The target is a protein annotated as a transposable element from Penicillium, and the sequence may be just one domain of it. The site is mostly helical, centred on a stretch that mixes nonpolar and charged side chains.

Target: MKLILSHHHHTSITMPSTQLTQVPQSVLDLSGDLEELVYTKAAIGIYDRTMLAIVNPTTTPMELNLHHGSWLQAKSKVASLHRSIVADFNRLPRQMKRTFVRANRLTLSEHGFRPSADNLEITRPGSRRAIALL

The starting design is an 88-residue minibinder that meets the site with two helices and the loop between them.

Starting design: SEIEELIAKRREVLALIFKAFEILEEKPRRRFPNGFGVSGSFRDLIREIVKLFDILDALTHHGLTDSEDFDKLYDAVEDFIREIRADD

In silico complex, binder last:
């Protein structure tokens, strides 16, 4: 476990071109929001599988209400995080927008964010631009 | 009854899995020193928790599961929690 918790860096994203000693706060805010989204969506996945596949006749009404409450909180948090991530991204300097998309393309894509061709915009999941207008 | 015991043990393991999520949420970002997005080590820890749940999910749907299987998984999740706390 020490190896997992040690300073294991993404070699592609930890190679600074400017030798900066600190990361701008806007990058830290965005990174934190994205980390929270990853963890929260993993928890939702477990809640979903617990509610749909595993609940049986011996599950008490109180247990079911607690799971439903936690699920609702997580879903609301995801919706808030989608908006915060776009807002935080929009506050990045132009060069950092491009670098961030390149460094986090897999995570953004896995979570439904769609970068523009120039990597200067991202579209949050479920936006009307991401869904053809009907 | 035997069924009630299995359900109780499953619930205990599930609660412990969610405790692991809480511990990761409480860790300072300096333990995952990647200021430019989501670190690989953070993603690896999340994947490990989901793998532990996948085992729980499989045990829940397997007709040959007994309480010893849940006890072993409980210990595995507890060991994982102990390891991530020990590196604080």
């Amino acid at each position: 476990m020490k190896l997992i918790l040690s300073h294991h860096h993404h070699t592609s994203i930890t190679m600074p071109s400017t030798q900066l000693t600190q990361v701008p706060q806007s990058v830290l805010d965005l990174s934190g929001d994205l980390e929270e989204l990853v963890y929260t969506k993993a928890a939702i996945g477990i809640y979903d599988r617990t509610m749909l596949a595993i609940v049986n006749p011996t599950t008490t009404p109180m247990e079911l209400n607690l799971h439903h409450g936690s699920w609702l909180q997580a879903k609301s948090k995801v919706a808030s995080l989608h908006r915060s991530i776009v807002a935080d991204f929009n506050r990045l300097p132009r060069q950092m927008k491009r670098t961030f998309v390149r460094a986090n393309r897999l995570t953004l894509s896995e979570h439904g964010f769609r970068p523009s061709a120039d990597n200067l915009e991202i579209t949050r999941p479920g936006s009307r631009r991401a869904i053809a207008l009907l | 009854s035997e069924i009630e015991e299995l359900i109780a043990k499953r619930r205990e393991v599930l609660a412990l899995i969610f405790k692991a999520f809480e511990i990761l949420e409480e860790k300072p970002r300096r333990r995952f020193p990647n200021g430019f997005g989501v670190s690989g080590s953070f993603r690896d820890l999340i994947r490990e928790i989901v793998k532990l749940f996948d085992i729980l999910d499989a045990l829940t749907h397997h007709g040959l599961t007994d309480s010893e299987d849940f006890d072993k998984l409980y210990d595995a999740v507890e060991d994982f929690i102990r390891e991530i706390r020990a590196d604080d």

All structures here are computed models of target and binder, and every binding outcome is a prediction drawn from them.

## Trial 1: F36Y

F36Y, in the binder's loop, is predicted to bind worse. F36 rests against target V27, T99 and F100, with a backbone hydrogen bond to N104. Tyrosine keeps the packing and reaches V23, but the pose shifts and the hydrogen bond goes. Its hydroxyl may fit poorly in this largely nonpolar patch.

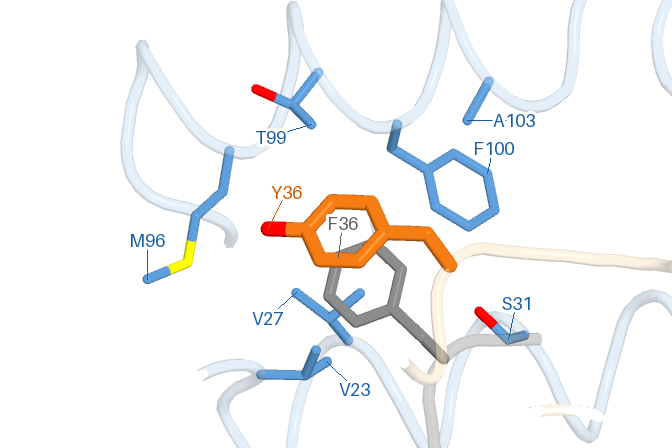
F36Y near target V23, V27, T99 and F100, with the old side chain gray, the new one orange and target residues blue. Dashes in these pictures mark polar contacts in a single prediction; some don't hold up in repeat predictions, and the text doesn't count them.

## Trial 2: L14K

L14K, in the first helix, scores far below the working design. Leucine lies against target T50, while the lysine variant cannot be placed reliably. Burying a charge here is probably costly.

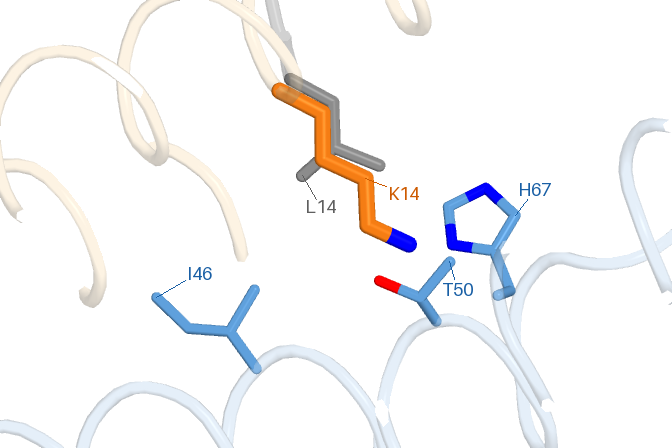
L14K, overlaid on the earlier pose, near target I46, T50 and H67.

## Trial 3: D54Y

D54Y, in the second helix, brings a large predicted loss. Aspartate forms a salt bridge with target R49, and with tyrosine the binding mode becomes uncertain. The missing charge, the added bulk or both could be responsible.

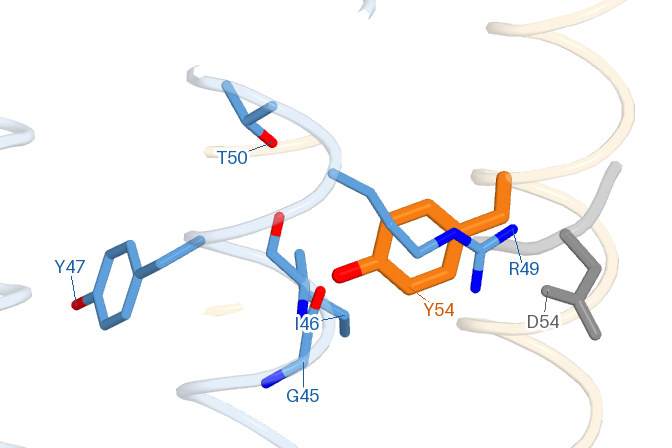
D54Y, overlaid on the earlier pose, near target I46, R49 and T50.

## Trial 4: F18Y

With F18Y, in the first helix, the modelled interaction gets weaker. F18 sits against target A43, I46 and Y47, and the variant has no dependable pose. As at binder position 36, a hydroxyl seems unwelcome on a ring in nonpolar surroundings.

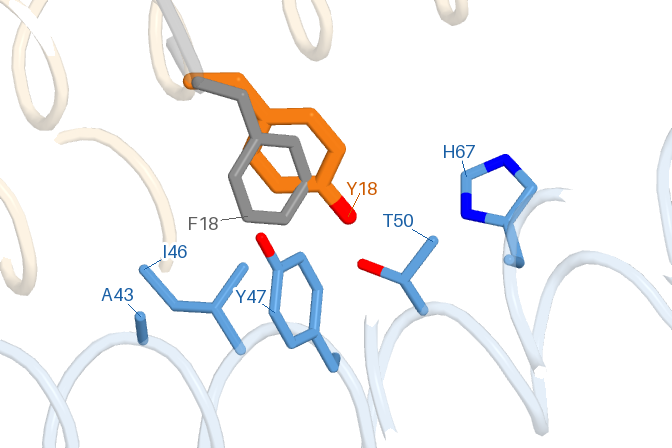
F18Y beside target A43, I46 and Y47.

## Trial 5: R29K

The loop edit R29K is predicted to be tolerated. The salt bridge to target E35 gives way to glancing contact with G32 and E35. The pose shifts, binder E25 loses its hydrogen bond to target Y39, and binder F53 meets target T50. The bridge looks dispensable, but the working design keeps arginine.

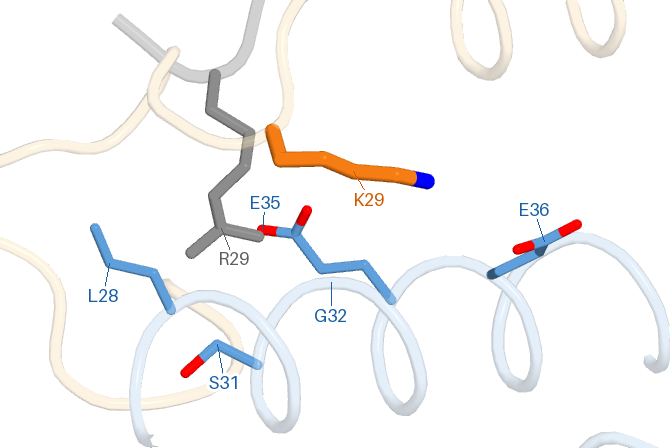
R29K near target G32, E35 and E36.

## Trial 6: S39L

S39L, also in the loop, is predicted to bind much worse. Serine only grazes target E35, yet leucine leaves the binder without a trustworthy placement. So light a contact does not explain the loss; serine may help shape the turn into the second helix.

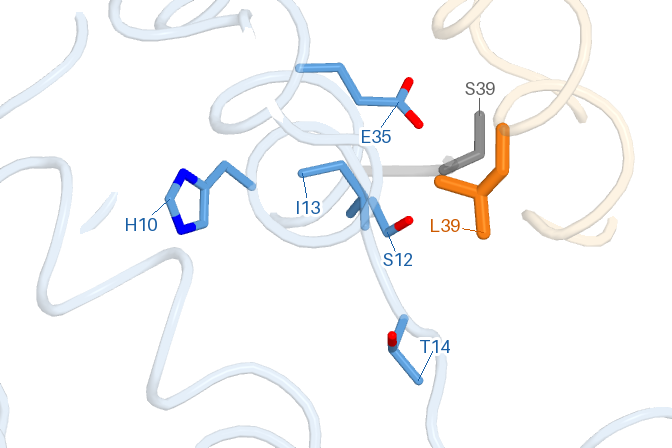
S39L with target H10, S12, I13, T14 and E35.

## Trial 7: F53A

F53A, in the second helix, brings a large predicted gain and enters the working design. Phenylalanine presses on target I46 and R49, and alanine retains the R49 contact. The pose shifts so that binder R10 lies against target A53 and hydrogen-bonds to the backbone of target A53 and V55. Salt bridges from binder E25 to target K77 and from binder D57 to target R49 are lost. The ring may have kept the helices from settling onto the target.

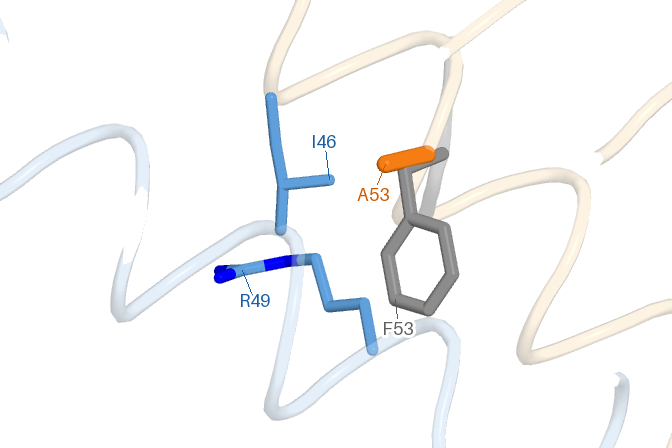
F53A beside target I46 and R49, with the old binder overlaid on the new pose.

## Trial 8: V50E

V50E, in the second helix, is predicted to be very damaging. Valine contacts target A42 and R49, whereas glutamate keeps only A42 and forms no bridge to the arginine. Binder V38, I46 and I49 also lose packing, suggesting that a charge here unsettles the nonpolar core of the interface.

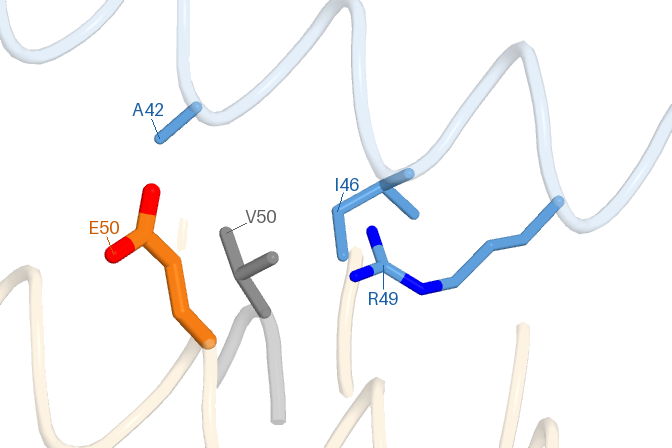
V50E near target A42, I46 and R49.

## Trial 9: R43P

R43P, in the second helix, scores well below the working design. Arginine lies along target L106 and T107 and hydrogen-bonds to T107. Proline makes no lasting contact, and distant hydrogen bonds from binder R10 and F21 disappear. Proline can also distort a helix, so the loss may reflect more than the missing arginine.

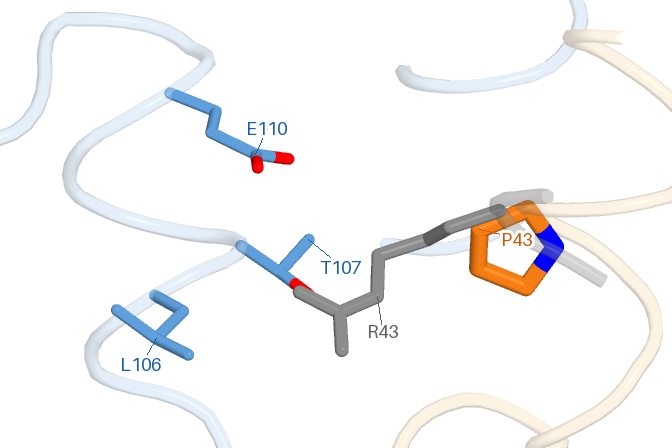
R43P near target L106, T107 and E110.

## Trial 10: V38S

The loop edit V38S makes the modelled interaction much weaker. Valine nestles against target L34, E35 and T107, with a backbone hydrogen bond to N104. Serine holds none of these, the pose shifts, and binder F36 loses its contacts with target F100 and N104. Valine's nonpolar bulk probably anchors the loop.

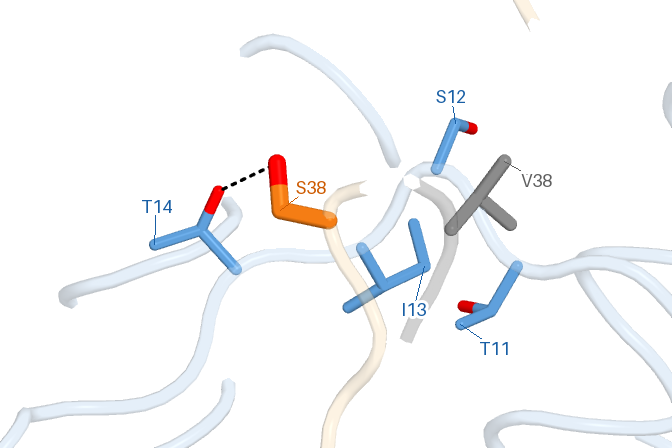
V38S near target T11, S12, I13 and T14, with the old binder overlaid on the new pose.

## Trial 11: D57Q

D57Q, in the second helix, is predicted to be advantageous and is carried forward. Both side chains lie against target R49, aspartate having lost its salt bridge with F53A, and binder F42 now leaves target E35. These contacts do not explain the gain, though glutamine generally suits a helix better than aspartate.

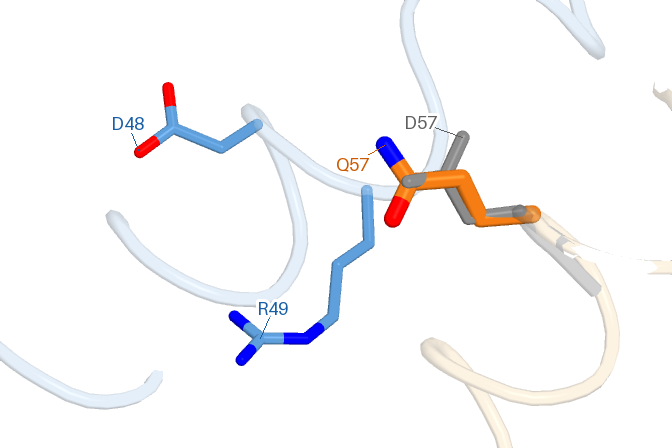
D57Q beside target D48 and R49.

## Trial 12: G37K

G37K, in the loop, is predicted to bind worse. Glycine's backbone hydrogen-bonds to target S31. Lysine touches A103 instead, and binder V38 slips off target T107. The loop may need glycine's flexibility to approach closely.

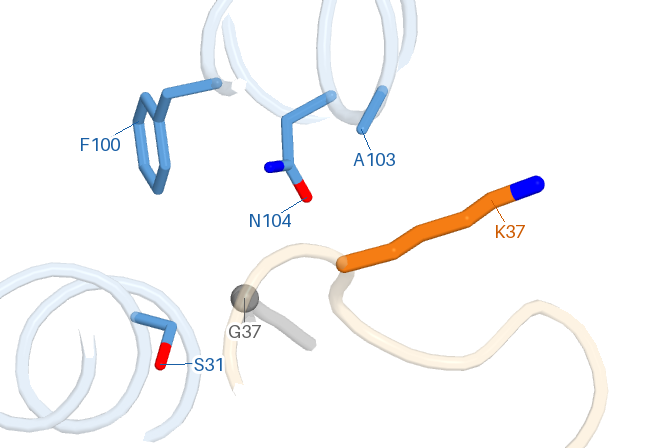
G37K near target S31, A103 and N104.

## Trial 13: R31H

The loop edit R31H scores level with the working design and is not kept. Arginine contacts target E35, partly through a backbone hydrogen bond, while histidine has no persistent partner. Binder G35 loses its hydrogen bond to target S31, and binder F18 reaches target T50. This part of the loop appears forgiving.

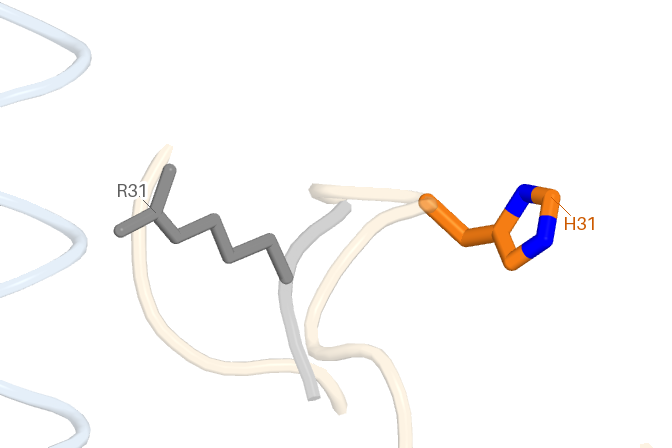
R31H, with the old binder overlaid on the new pose and no target residue close enough to draw.

## Trial 14: P28R

P28R, in the loop, leaves predicted binding essentially unchanged, so proline stays. Proline has no regular contact, whereas arginine reaches target E36 without a salt bridge, and binder F18 again meets target T50. A peripheral contact seems to add little.

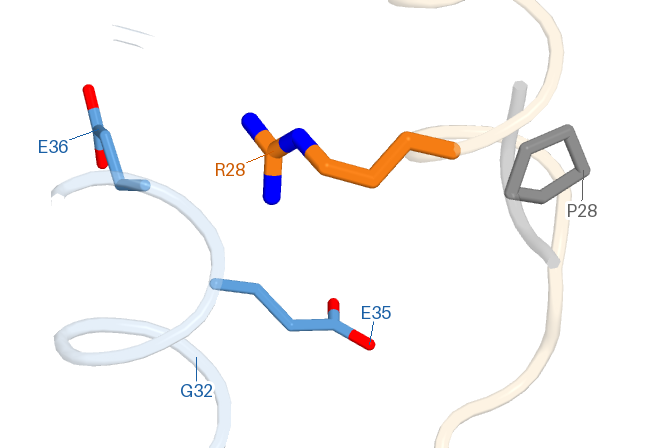
P28R near target G32, E35 and E36.

## Trial 15: V50I

V50I, in the second helix, is predicted to be tolerated, and valine stays. Isoleucine preserves the contacts with target A42 and R49 and adds G45, while binder R11 gains a hydrogen bond to target T58. Read alongside V50E, this suggests that nonpolar character matters more than exact size.

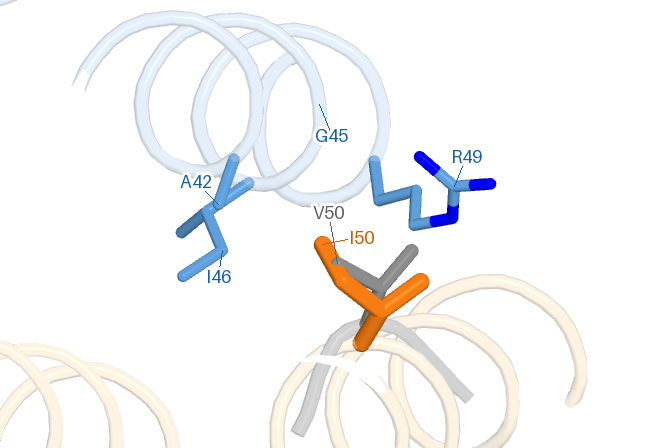
V50I beside target A42, G45 and R49.

## Trial 16: R10N

R10N, in the first helix, brings neither a predicted gain nor a loss and is set aside. Asparagine gives up the hydrogen bonds to the backbone of target A53 and V55 and only brushes A53. Binder L14 and F18 pick up target A53 and T50, while binder R47 loses its bridge to target E110. The R10 hydrogen bonds are therefore unlikely to explain the F53A gain by themselves.

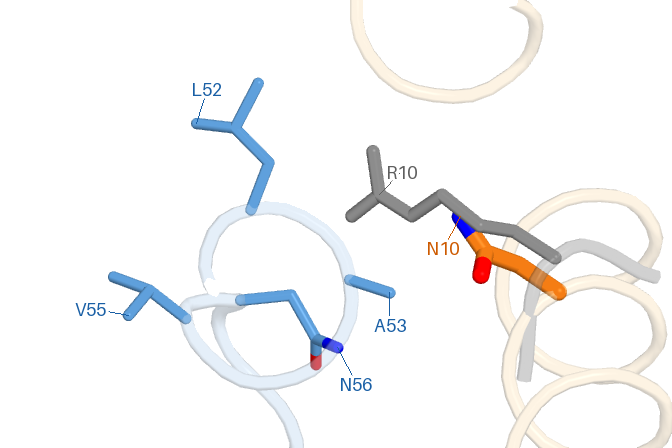
R10N near target A53, V55 and N56.

## Trial 17: Q57E

Q57E, in the second helix, scores about the same, so glutamine remains. Either residue lies against target R49, and binder F18 gains target T50. Since restoring the negative charge makes little difference, the earlier gain over aspartate more plausibly reflects length or helix preference.

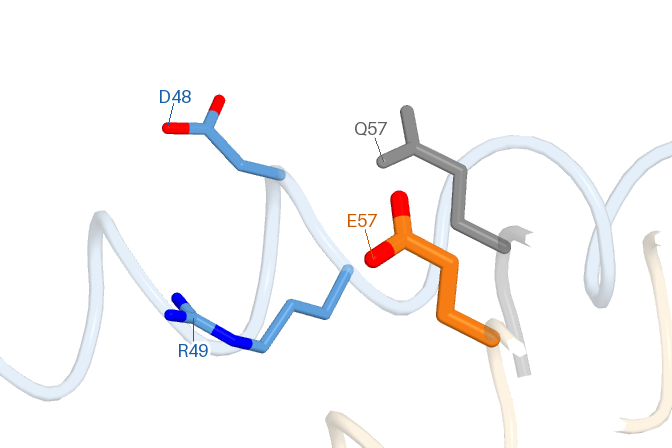
Q57E beside target D48 and R49.

## Trial 18: R10E

With R10E, in the first helix, the modelled interaction holds steady, and arginine is retained. Glutamate still touches target A53 but lacks the hydrogen bonds to the target backbone. Binder L14, F18 and F42 gain packing, while binder I7 leaves target N56. Even reversing the charge seems to matter little here.

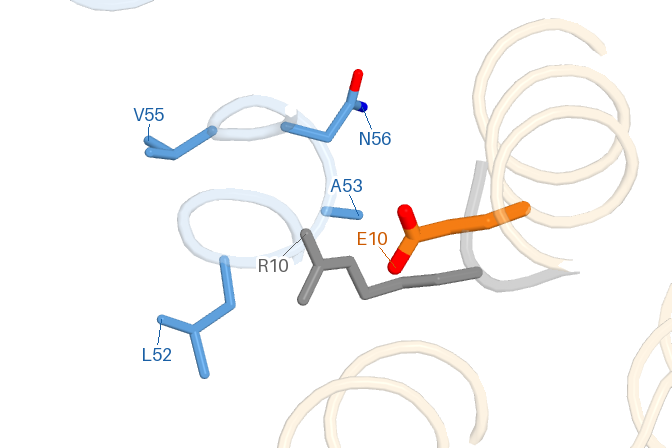
R10E near target A53, V55 and N56.

## Trial 19: F21H

F21H, in the first helix, scores below the working design. Phenylalanine covers target Y39, A42, A43 and I46. Histidine adds hydrogen bonds to Y39 but loses A42, while binder I17 and F42 gain contacts. The extra polar bonds apparently cannot replace a larger nonpolar ring.

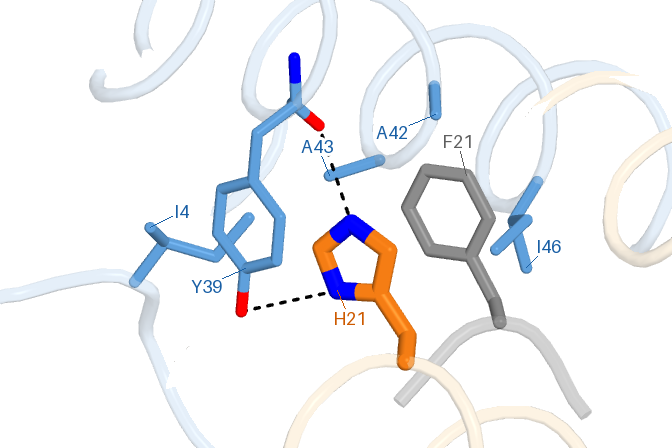
F21H beside target Y39, A42, A43 and I46.

## The resulting design

The best design carries F53A and D57Q. It is predicted to bind far better than the start, and its interface is modelled with confidence.

Final design: SEIEELIAKRREVLALIFKAFEILEEKPRRRFPNGFGVSGSFRDLIREIVKLADILQALTHHGLTDSEDFDKLYDAVEDFIREIRADD

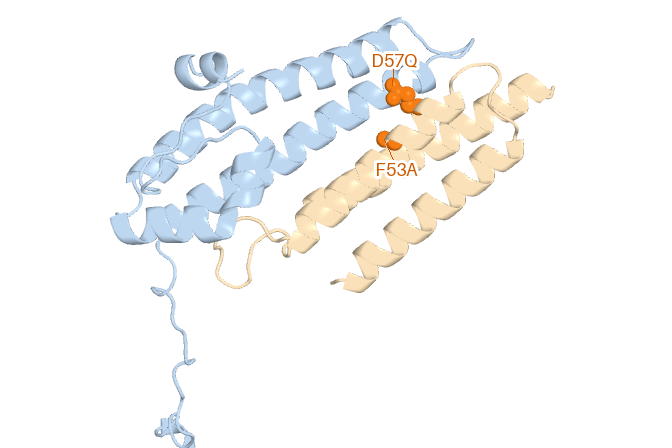
The whole final complex, with the target pale blue, the binder pale orange and side chains that differ from the start as orange spheres.

## What this target wants

The predictions favor nonpolar coverage of the target helix from Y39 to I54. On the binder, that means leucine at 14, phenylalanine at 18 and 21, and valine or isoleucine at 50. The charged or more polar replacements tried at these positions all lower predicted binding.

In the binder's loop, the models favor F36 against target V27 and F100, glycine at 37 beside target S31, and valine at 38 against target L34 and T107. Serine is preferred to leucine at 39, and arginine to proline at 43, facing target T107 and E110.

Around target R49, the favored binder residues are a small alanine at 53, a salt-bridging aspartate at 54, and glutamine or glutamate at 57. Bulky rings at 53 and 54 are best avoided. Binder positions 10, 28, 29 and 31 accept the substitutions tried, and gaining or losing contacts there does little to predicted binding.